Designing a minibinder against a folate pathway pyrophosphokinase

The target was 2-amino-4-hydroxy-6-hydroxymethyldihydropteridine pyrophosphokinase from Hahellaceae, an enzyme of folate synthesis, or possibly one domain of it. Its site comprised several β-strands, the hydrophobic helix faces beside them and a rim of charged loops.

Target sequence: MQGIGNPVDILRQALQRISALPHTQLTQWSSTYESDPLPGSGTSQSQYANAVCAVATRLTPKALLTSLQAIEHDFGRVRAGHRWTSRTLDLDLLLFDDQKLDDPELTIPHYAMLTRNFVLIPLLEISPALRFVDGRPLSDMPAANDRKGLVLIKRFTSKELALV

Starting 80-residue minibinder: MFSEEFERLLAELLRIRDAYFANPDDYEGNRARRRRMRELFEEMGQLAADAGNPEADAFLDRLFAEIFGNSPDNSVEIDR

Here is the predicted structure of the unmutated complex.
Amino acid sequence: MQGIGNPVDILRQALQRISALPHTQLTQWSSTYESDPLPGSGTSQSQYANAVCAVATRLTPKALLTSLQAIEHDFGRVRAGHRWTSRTLDLDLLLFDDQKLDDPELTIPHYAMLTRNFVLIPLLEISPALRFVDGRPLSDMPAANDRKGLVLIKRFTSKELALV
Amino acid sequence: MFSEEFERLLAELLRIRDAYFANPDDYEGNRARRRRMRELFEEMGQLAADAGNPEADAFLDRLFAEIFGNSPDNSVEIDR
Repeated sequence: MQGIGNPVDILRQALQRISALPHTQLTQWSSTYESDPLPGSGTSQSQYANAVCAVATRLTPKALLTSLQAIEHDFGRVRAGHRWTSRTLDLDLLLFDDQKLDDPELTIPHYAMLTRNFVLIPLLEISPALRFVDGRPLSDMPAANDRKGLVLIKRFTSKELALV
Repeated sequence: MFSEEFERLLAELLRIRDAYFANPDDYEGNRARRRRMRELFEEMGQLAADAGNPEADAFLDRLFAEIFGNSPDNSVEIDR
């Protein structure tokens, strides 16, 4: 089934699930932004809520990805007999230290992160001095300085995430 | 209780941790220090697992969070 509840509450639940992963600590999370759909993603306007978080994890990149995919599946599913996605939650791995991976199942850094303001704006909210794997400050990217189509709609507290 | 091998790796890890935080402007050196610390955590985690020692593994989780929890390098985007 598609996820239950509004997009902001789905993100809150996802953050809680990430904080509970083995060998993993949720260290930071951004405000939640409403964003315009990607070109070609459909006709719905502002149907996406976006946030970025940072974790400290002893998991490998592939083990982390597997765990994130399990969370995604809990919030949605592929219907039998069809090859479309009805997901209410997508969890993308953006960076993992300075590692570069280009495997069939995982590409790090995320291939589109440098051009998406709904990625860079929240990422720099929590990590303003962050550098890309090549050493360039992420704050120098054009998308990091372009808030077009972004509206801040929520800031979770640690209490709302049930962090102890 | 930690084995001698675990304690030797821990001593190396702590020396690298101290150098890492003492040298905040050494970008390239600290990239190498982070890679080495992850290798040490992996090796020590394997020792804890082989010994069936969940207390050692829990100790590693806390130490890792202390060291890596103050770093902006790991990120997971949550959207939609």

Every structure and every effect on binding described here came from computation, not experiment.

In the starting model, the binder's second helix presented arginines to target D97 and D98, and its third helix lay against target H23, Q25 and A56 to R58. Its tail, residues 73 to 80, paired backbone to backbone with the target. Each trial altered the best design so far, called the parent.

Trial 1 made L60→F/A65→L, after which the binder was predicted to bind far less tightly. F60 still rested on target R58, and L65 on target Q25. Binder D57 gained contact with target H23 but lost its backbone hydrogen bond to R58, and binder V76 stopped packing against target C53. The added bulk may have disturbed how the helix sat.

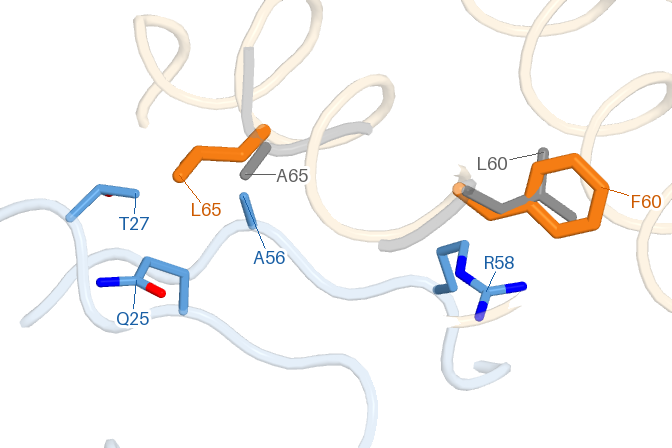
L60→F/A65→L beside target Q25, A56 and R58, with old side chains gray, new ones orange and target residues blue. Only one of the repeated predictions is pictured each time, with dashes for its possible hydrogen bonds; the description keeps to bonds found in a majority of the models.

Trial 2 compared D57→E/D61→E with the parent, and the parent was by far the better predicted binder. Both aspartates had formed salt bridges with target R58, and D61 had hydrogen-bonded to target H23. Glutamate keeps the charge but reaches farther, which perhaps spoiled the fit. The variant could not be placed reliably, so its contacts were unknown.

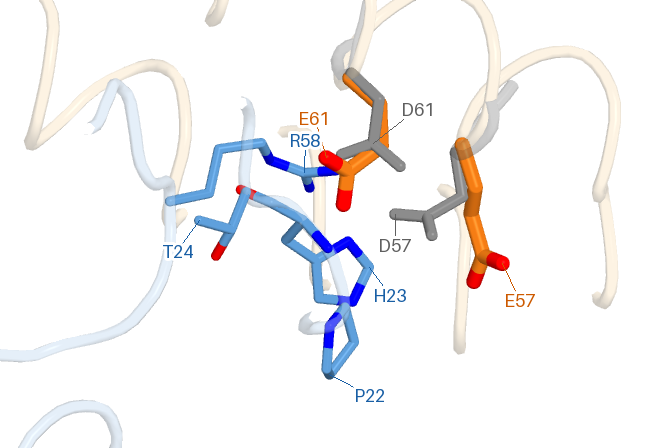
D57→E/D61→E laid onto the parent's pose, near target H23 and R58.

In trial 3, D61→N/E77→F appeared to disfavor computed binding strongly. N61 hydrogen-bonded to target H23 and R58 but could not form a salt bridge. F77 kept its backbone bond to target D92, removed a like charge beside it and extended its packing to target N50 and F118. Any benefit there was plausibly outweighed by the lost charge pair.

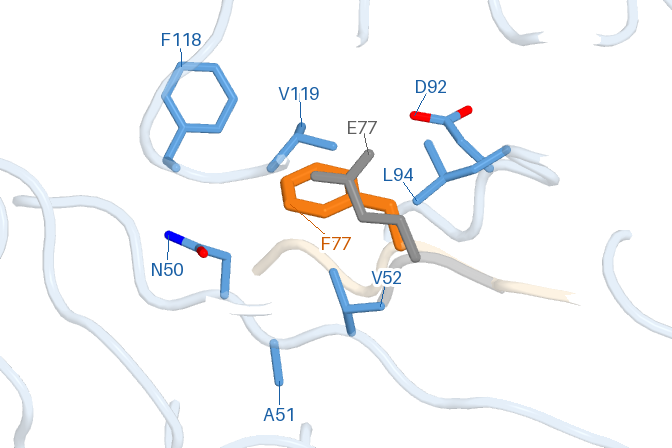
E77→F among target D92, L94, F118 and V119.

Trial 4, R31→T/D79→S, impaired predicted binding. The short threonine gave up a salt bridge with target D98, and binder R34 lost its own with target D97. S79 kept the hydrogen bonds to target N50 and D90 while removing a like charge, so the missing salt bridges were the likelier cause.

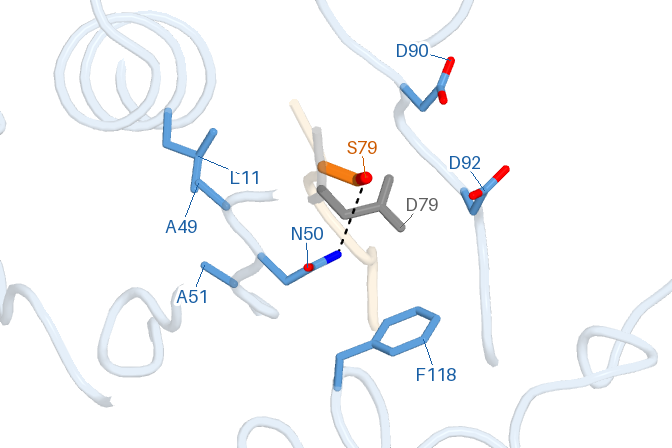
D79→S near target N50, D90 and D92.

In trial 5, L60→A/S75→G heavily disfavored modelled binding. Alanine scarcely reached target R58, against which leucine had packed, and G75 lost the backbone bond to target L95. Glycine can make that bond, but its flexibility may have loosened the approach to the strand.

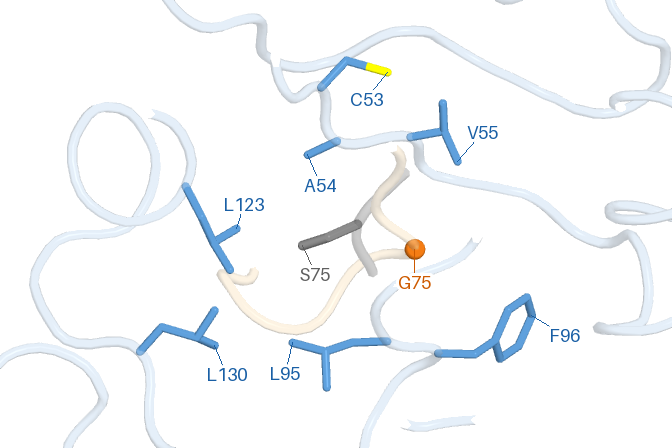
S75→G beside target C53, V55, L95 and F96.

The variant in trial 6, P72→D/R80→H, behaved as a weaker binder in the prediction. D72 hydrogen-bonded to target S127, which proline had only grazed. H80 retained the backbone bond to target A49 and added packing against target P7, I10, L11 and R87. These gains did not explain the decline.

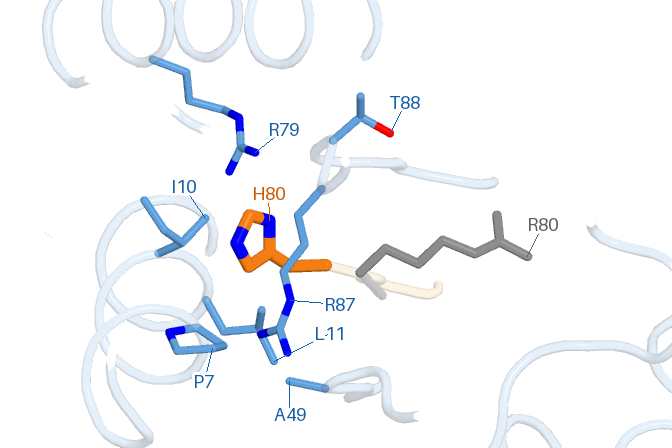
R80→H near target P7, I10, L11 and R87.

Following D61→N/F64→L in trial 7, the binder was expected to bind much less tightly. N61 held only a hydrogen bond to target R58, losing the salt bridge and the contacts with target H23. As in trial 3, binder D57 also lost its backbone bond to R58. L64 still met target A56, T57 and R58, though with a smaller side chain.

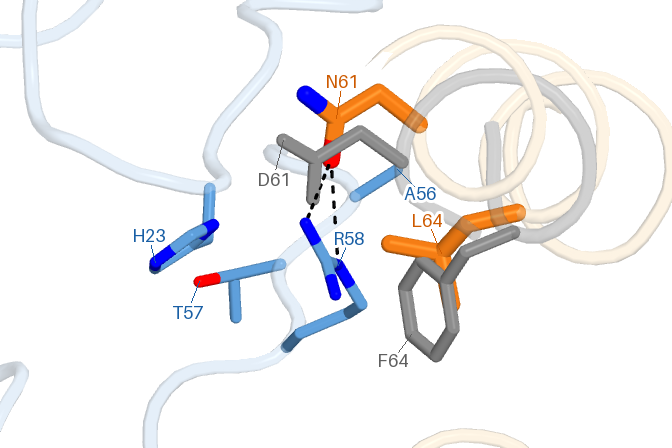
D61→N/F64→L beside target H23, A56, T57 and R58.

Between the parent and Y27→G/E77→M, in trial 8, the prediction preferred the parent. Glycine removed the ring that had lain against target R131 and G135. M77 kept the backbone pairing and, like phenylalanine before it, added contact with target N50 and F118. That apparently did not make up for the missing ring.

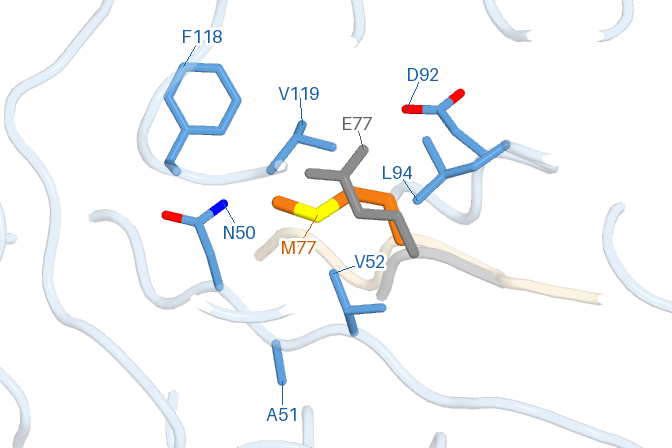
E77→M among target N50, L94, F118 and V119.

Taken together, F64→P/R80→M in trial 9 appeared to weaken predicted binding greatly. P64 still touched target A56 to R58, and M80 gained packing on target P7, I10, L11 and L89. However, the binder's second helix lost contacts, including the salt bridge from R35 to target D98. Proline lacks the amide hydrogen a helix needs and may have distorted the bundle.

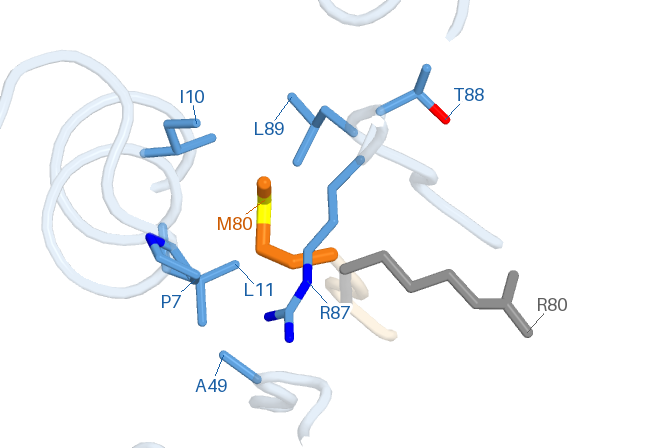
R80→M near target P7, I10, L11 and L89.

Trial 10, R38→L/F64→L, sharply impaired computed binding. R38 had hydrogen-bonded to the backbone of target T57, packed against target F96 and formed a salt bridge with target D97. Leucine merely brushed D97. Since L64 kept the partners of F64, the arginine was the more likely loss, although the trial did not isolate it.

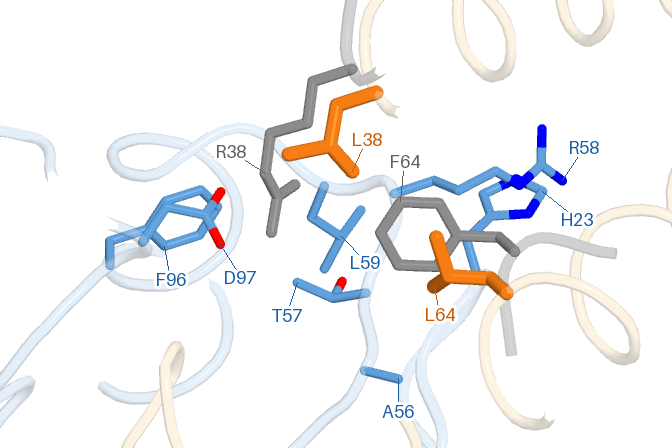
R38→L/F64→L beside target T57, R58, F96 and D97.

In trial 11, R34→K/R38→M within the second helix strongly disfavored predicted binding. Lysine preserved the salt bridge to target D97, whereas methionine made only glancing contact with target T57 and D97. Alongside trial 10, this suggested that position 38 needed arginine's charged, hydrogen-bonding tip as well as its length.

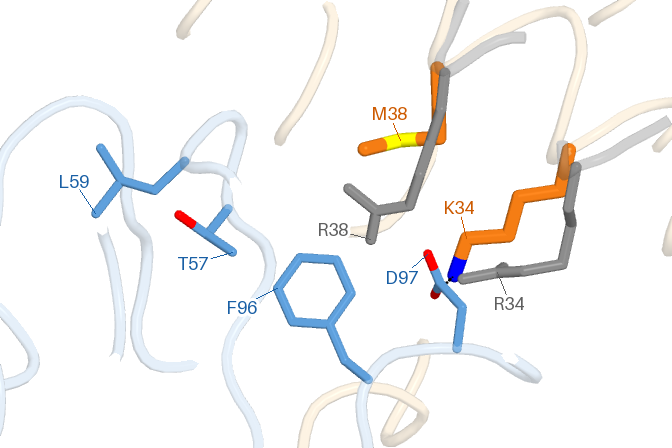
R34→K/R38→M near target T57, F96 and D97.

Variant Y27→N/G45→N, in trial 12, was modelled as a severely compromised binder. N45 gained a hydrogen bond to target R58, but N27 let go of target R131 and G135, and binder R31 and V76 lost packing too. As with glycine, a smaller residue at position 27 seemed unable to replace the ring.

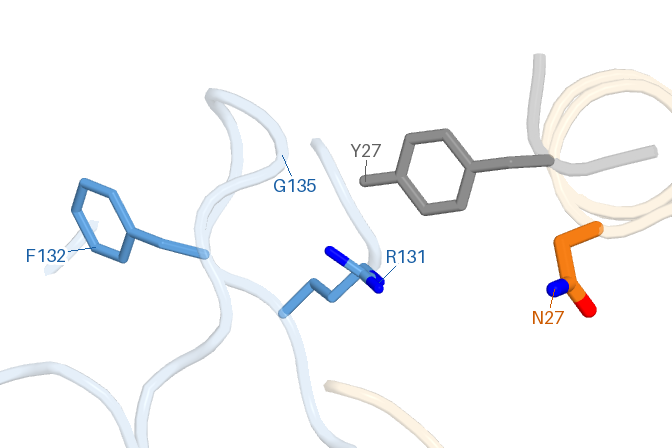
Y27→N beside target R131, F132 and G135.

After D61→Q/I78→R in trial 13, the binder was predicted to bind far less tightly. No dependable pose emerged. I78 had occupied a hydrophobic pocket formed by target L11, L15, I18 and L91, where burying a charge would probably be costly. Glutamine also removed the charge that had paired with target R58.

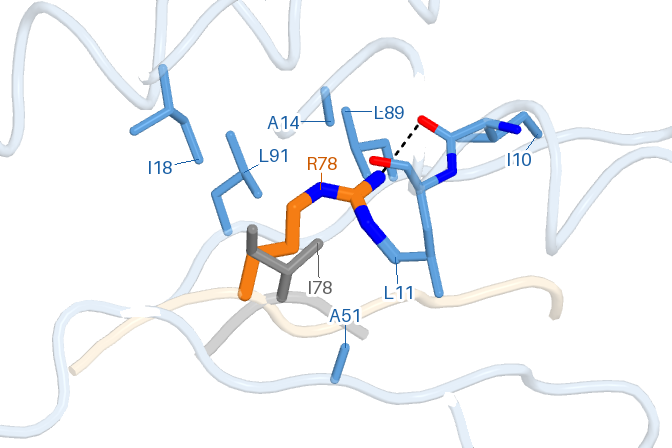
I78→R among target L11, I18, A51 and L91.

Trial 14 set A65→F/S75→N against the parent, and the better predicted binder was the variant. Alanine had touched only target Q25, while phenylalanine spread across target H23, T24, Q25 and A56. N75 kept the backbone bond to target L95, added one to L94 and packed against target L94 and L123. Either substitution could have helped by filling out the interface, and both were carried forward in the new parent.

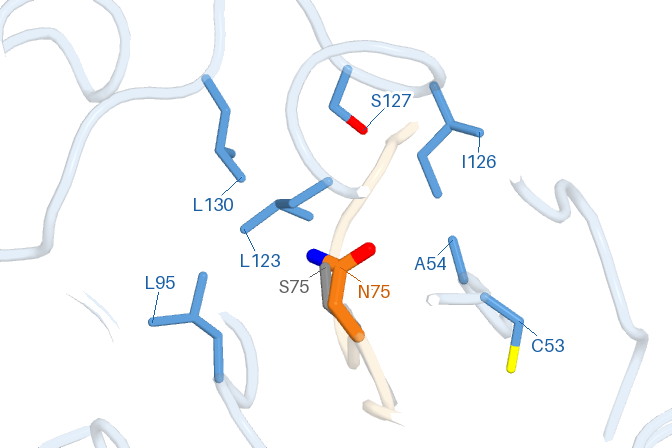
S75→N near target A54, L95 and L123.

In trial 15, D57→Q/F65→M appeared to disfavor modelled binding. Q57 hydrogen-bonded to target R58 without the former salt bridge. M65 kept contact with target T24, Q25 and A56 but lost H23. The missing charge, the missing flat ring or both could have been responsible.

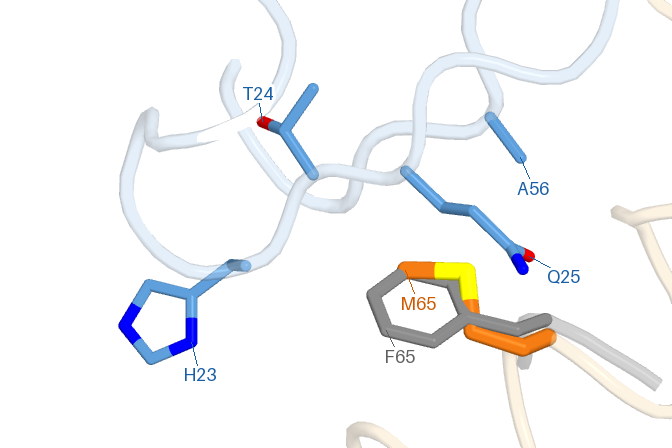
F65→M beside target H23, T24, Q25 and A56.

Trial 16, I78→E/D79→S, reduced predicted binding. The pose shifted, and E78 lay outside the pocket that isoleucine had filled, against target L94, F118 and V119 and near the like charge of target D92. S79 took over the backbone bond to target A51. The strand may have slipped to avoid burying a carboxylate.

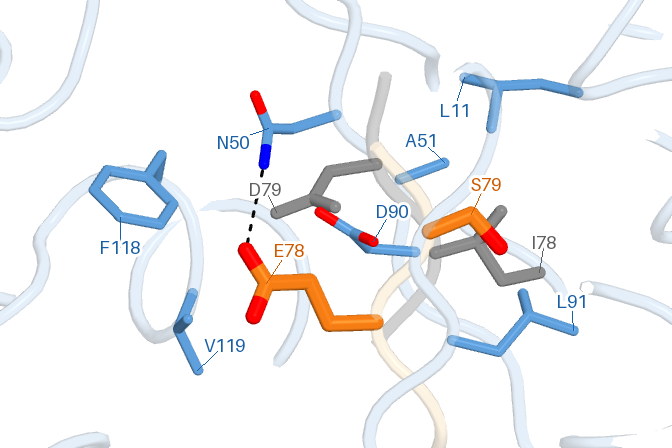
I78→E/D79→S near target L11, A51, L91 and F118.

In trial 17, Y27→W/R80→L favored predicted binding, and both substitutions were kept. W27 covered target R131 and G135, where the parent's tyrosine had packed against R131 alone. The pose shifted, with the tail sliding two residues along the target. Whereas R80 had made only a backbone bond to target A49, L80 paired with A51 and entered the pocket of target L11, L15 and L91. Binder I78 now lay against target I18, C53, V55 and L68, and binder V76 against target V55 and F96. The new register plausibly suited these alternating hydrophobic side chains, though its contribution could not be separated from that of the tryptophan.

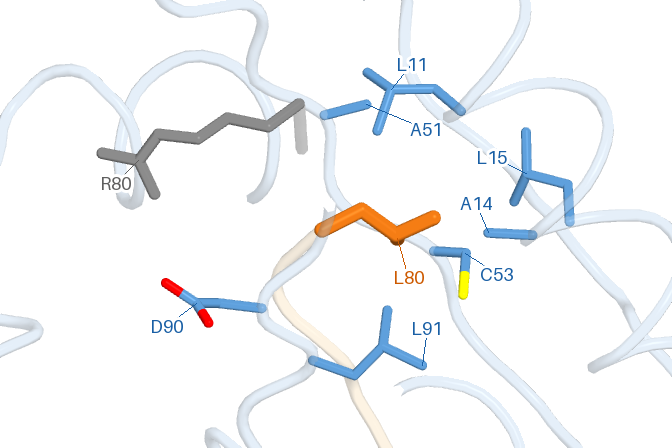
R80→L near target L11, L15, A51 and L91, with the old binder laid onto the new pose.

The best design overall carried Y27→W/A65→F/S75→N/R80→L. It was predicted to bind better than the start, with a confidently modelled interface.

Final sequence: MFSEEFERLLAELLRIRDAYFANPDDWEGNRARRRRMRELFEEMGQLAADAGNPEADAFLDRLFFEIFGNSPDNNVEIDL

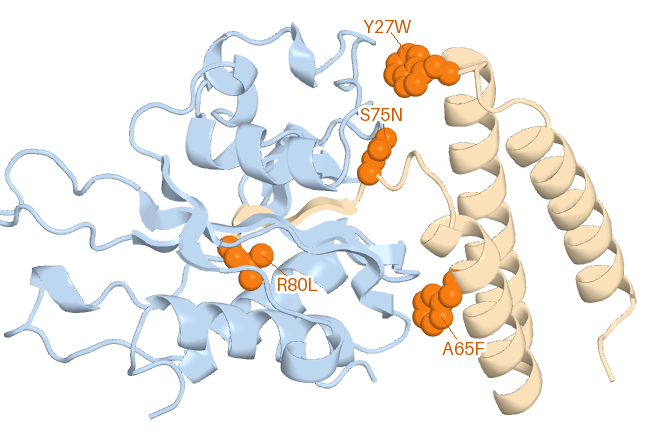
The whole final complex, with the target pale blue, the binder pale orange and side chains that differ from the start as orange spheres.

For this target, the predictions favored a binder strand that paired with the target's backbone and offered branched hydrophobic side chains at positions 76, 78 and 80, with asparagine at 75 leading into it. On the binder's helices, they favored aromatic rings at 27, against target R131 and G135, and at 64 and 65, over target A56 to R58 and H23 to Q25. They also favored matched charges: binder arginines at 31, 35 and 38 facing target D97 and D98, and binder aspartates at 57 and 61, with leucine at 60, around target R58.

Because substitutions always came in pairs, each of these preferences remained an inference. The changes to avoid, by the same predictions, were a charge at binder position 78, longer or neutral residues at 57 and 61, a hydrophobic replacement at 38, a small residue at 27, proline at 64 and glycine at 75. Extra local contacts often failed to improve predicted binding when an established anchor was lost with them.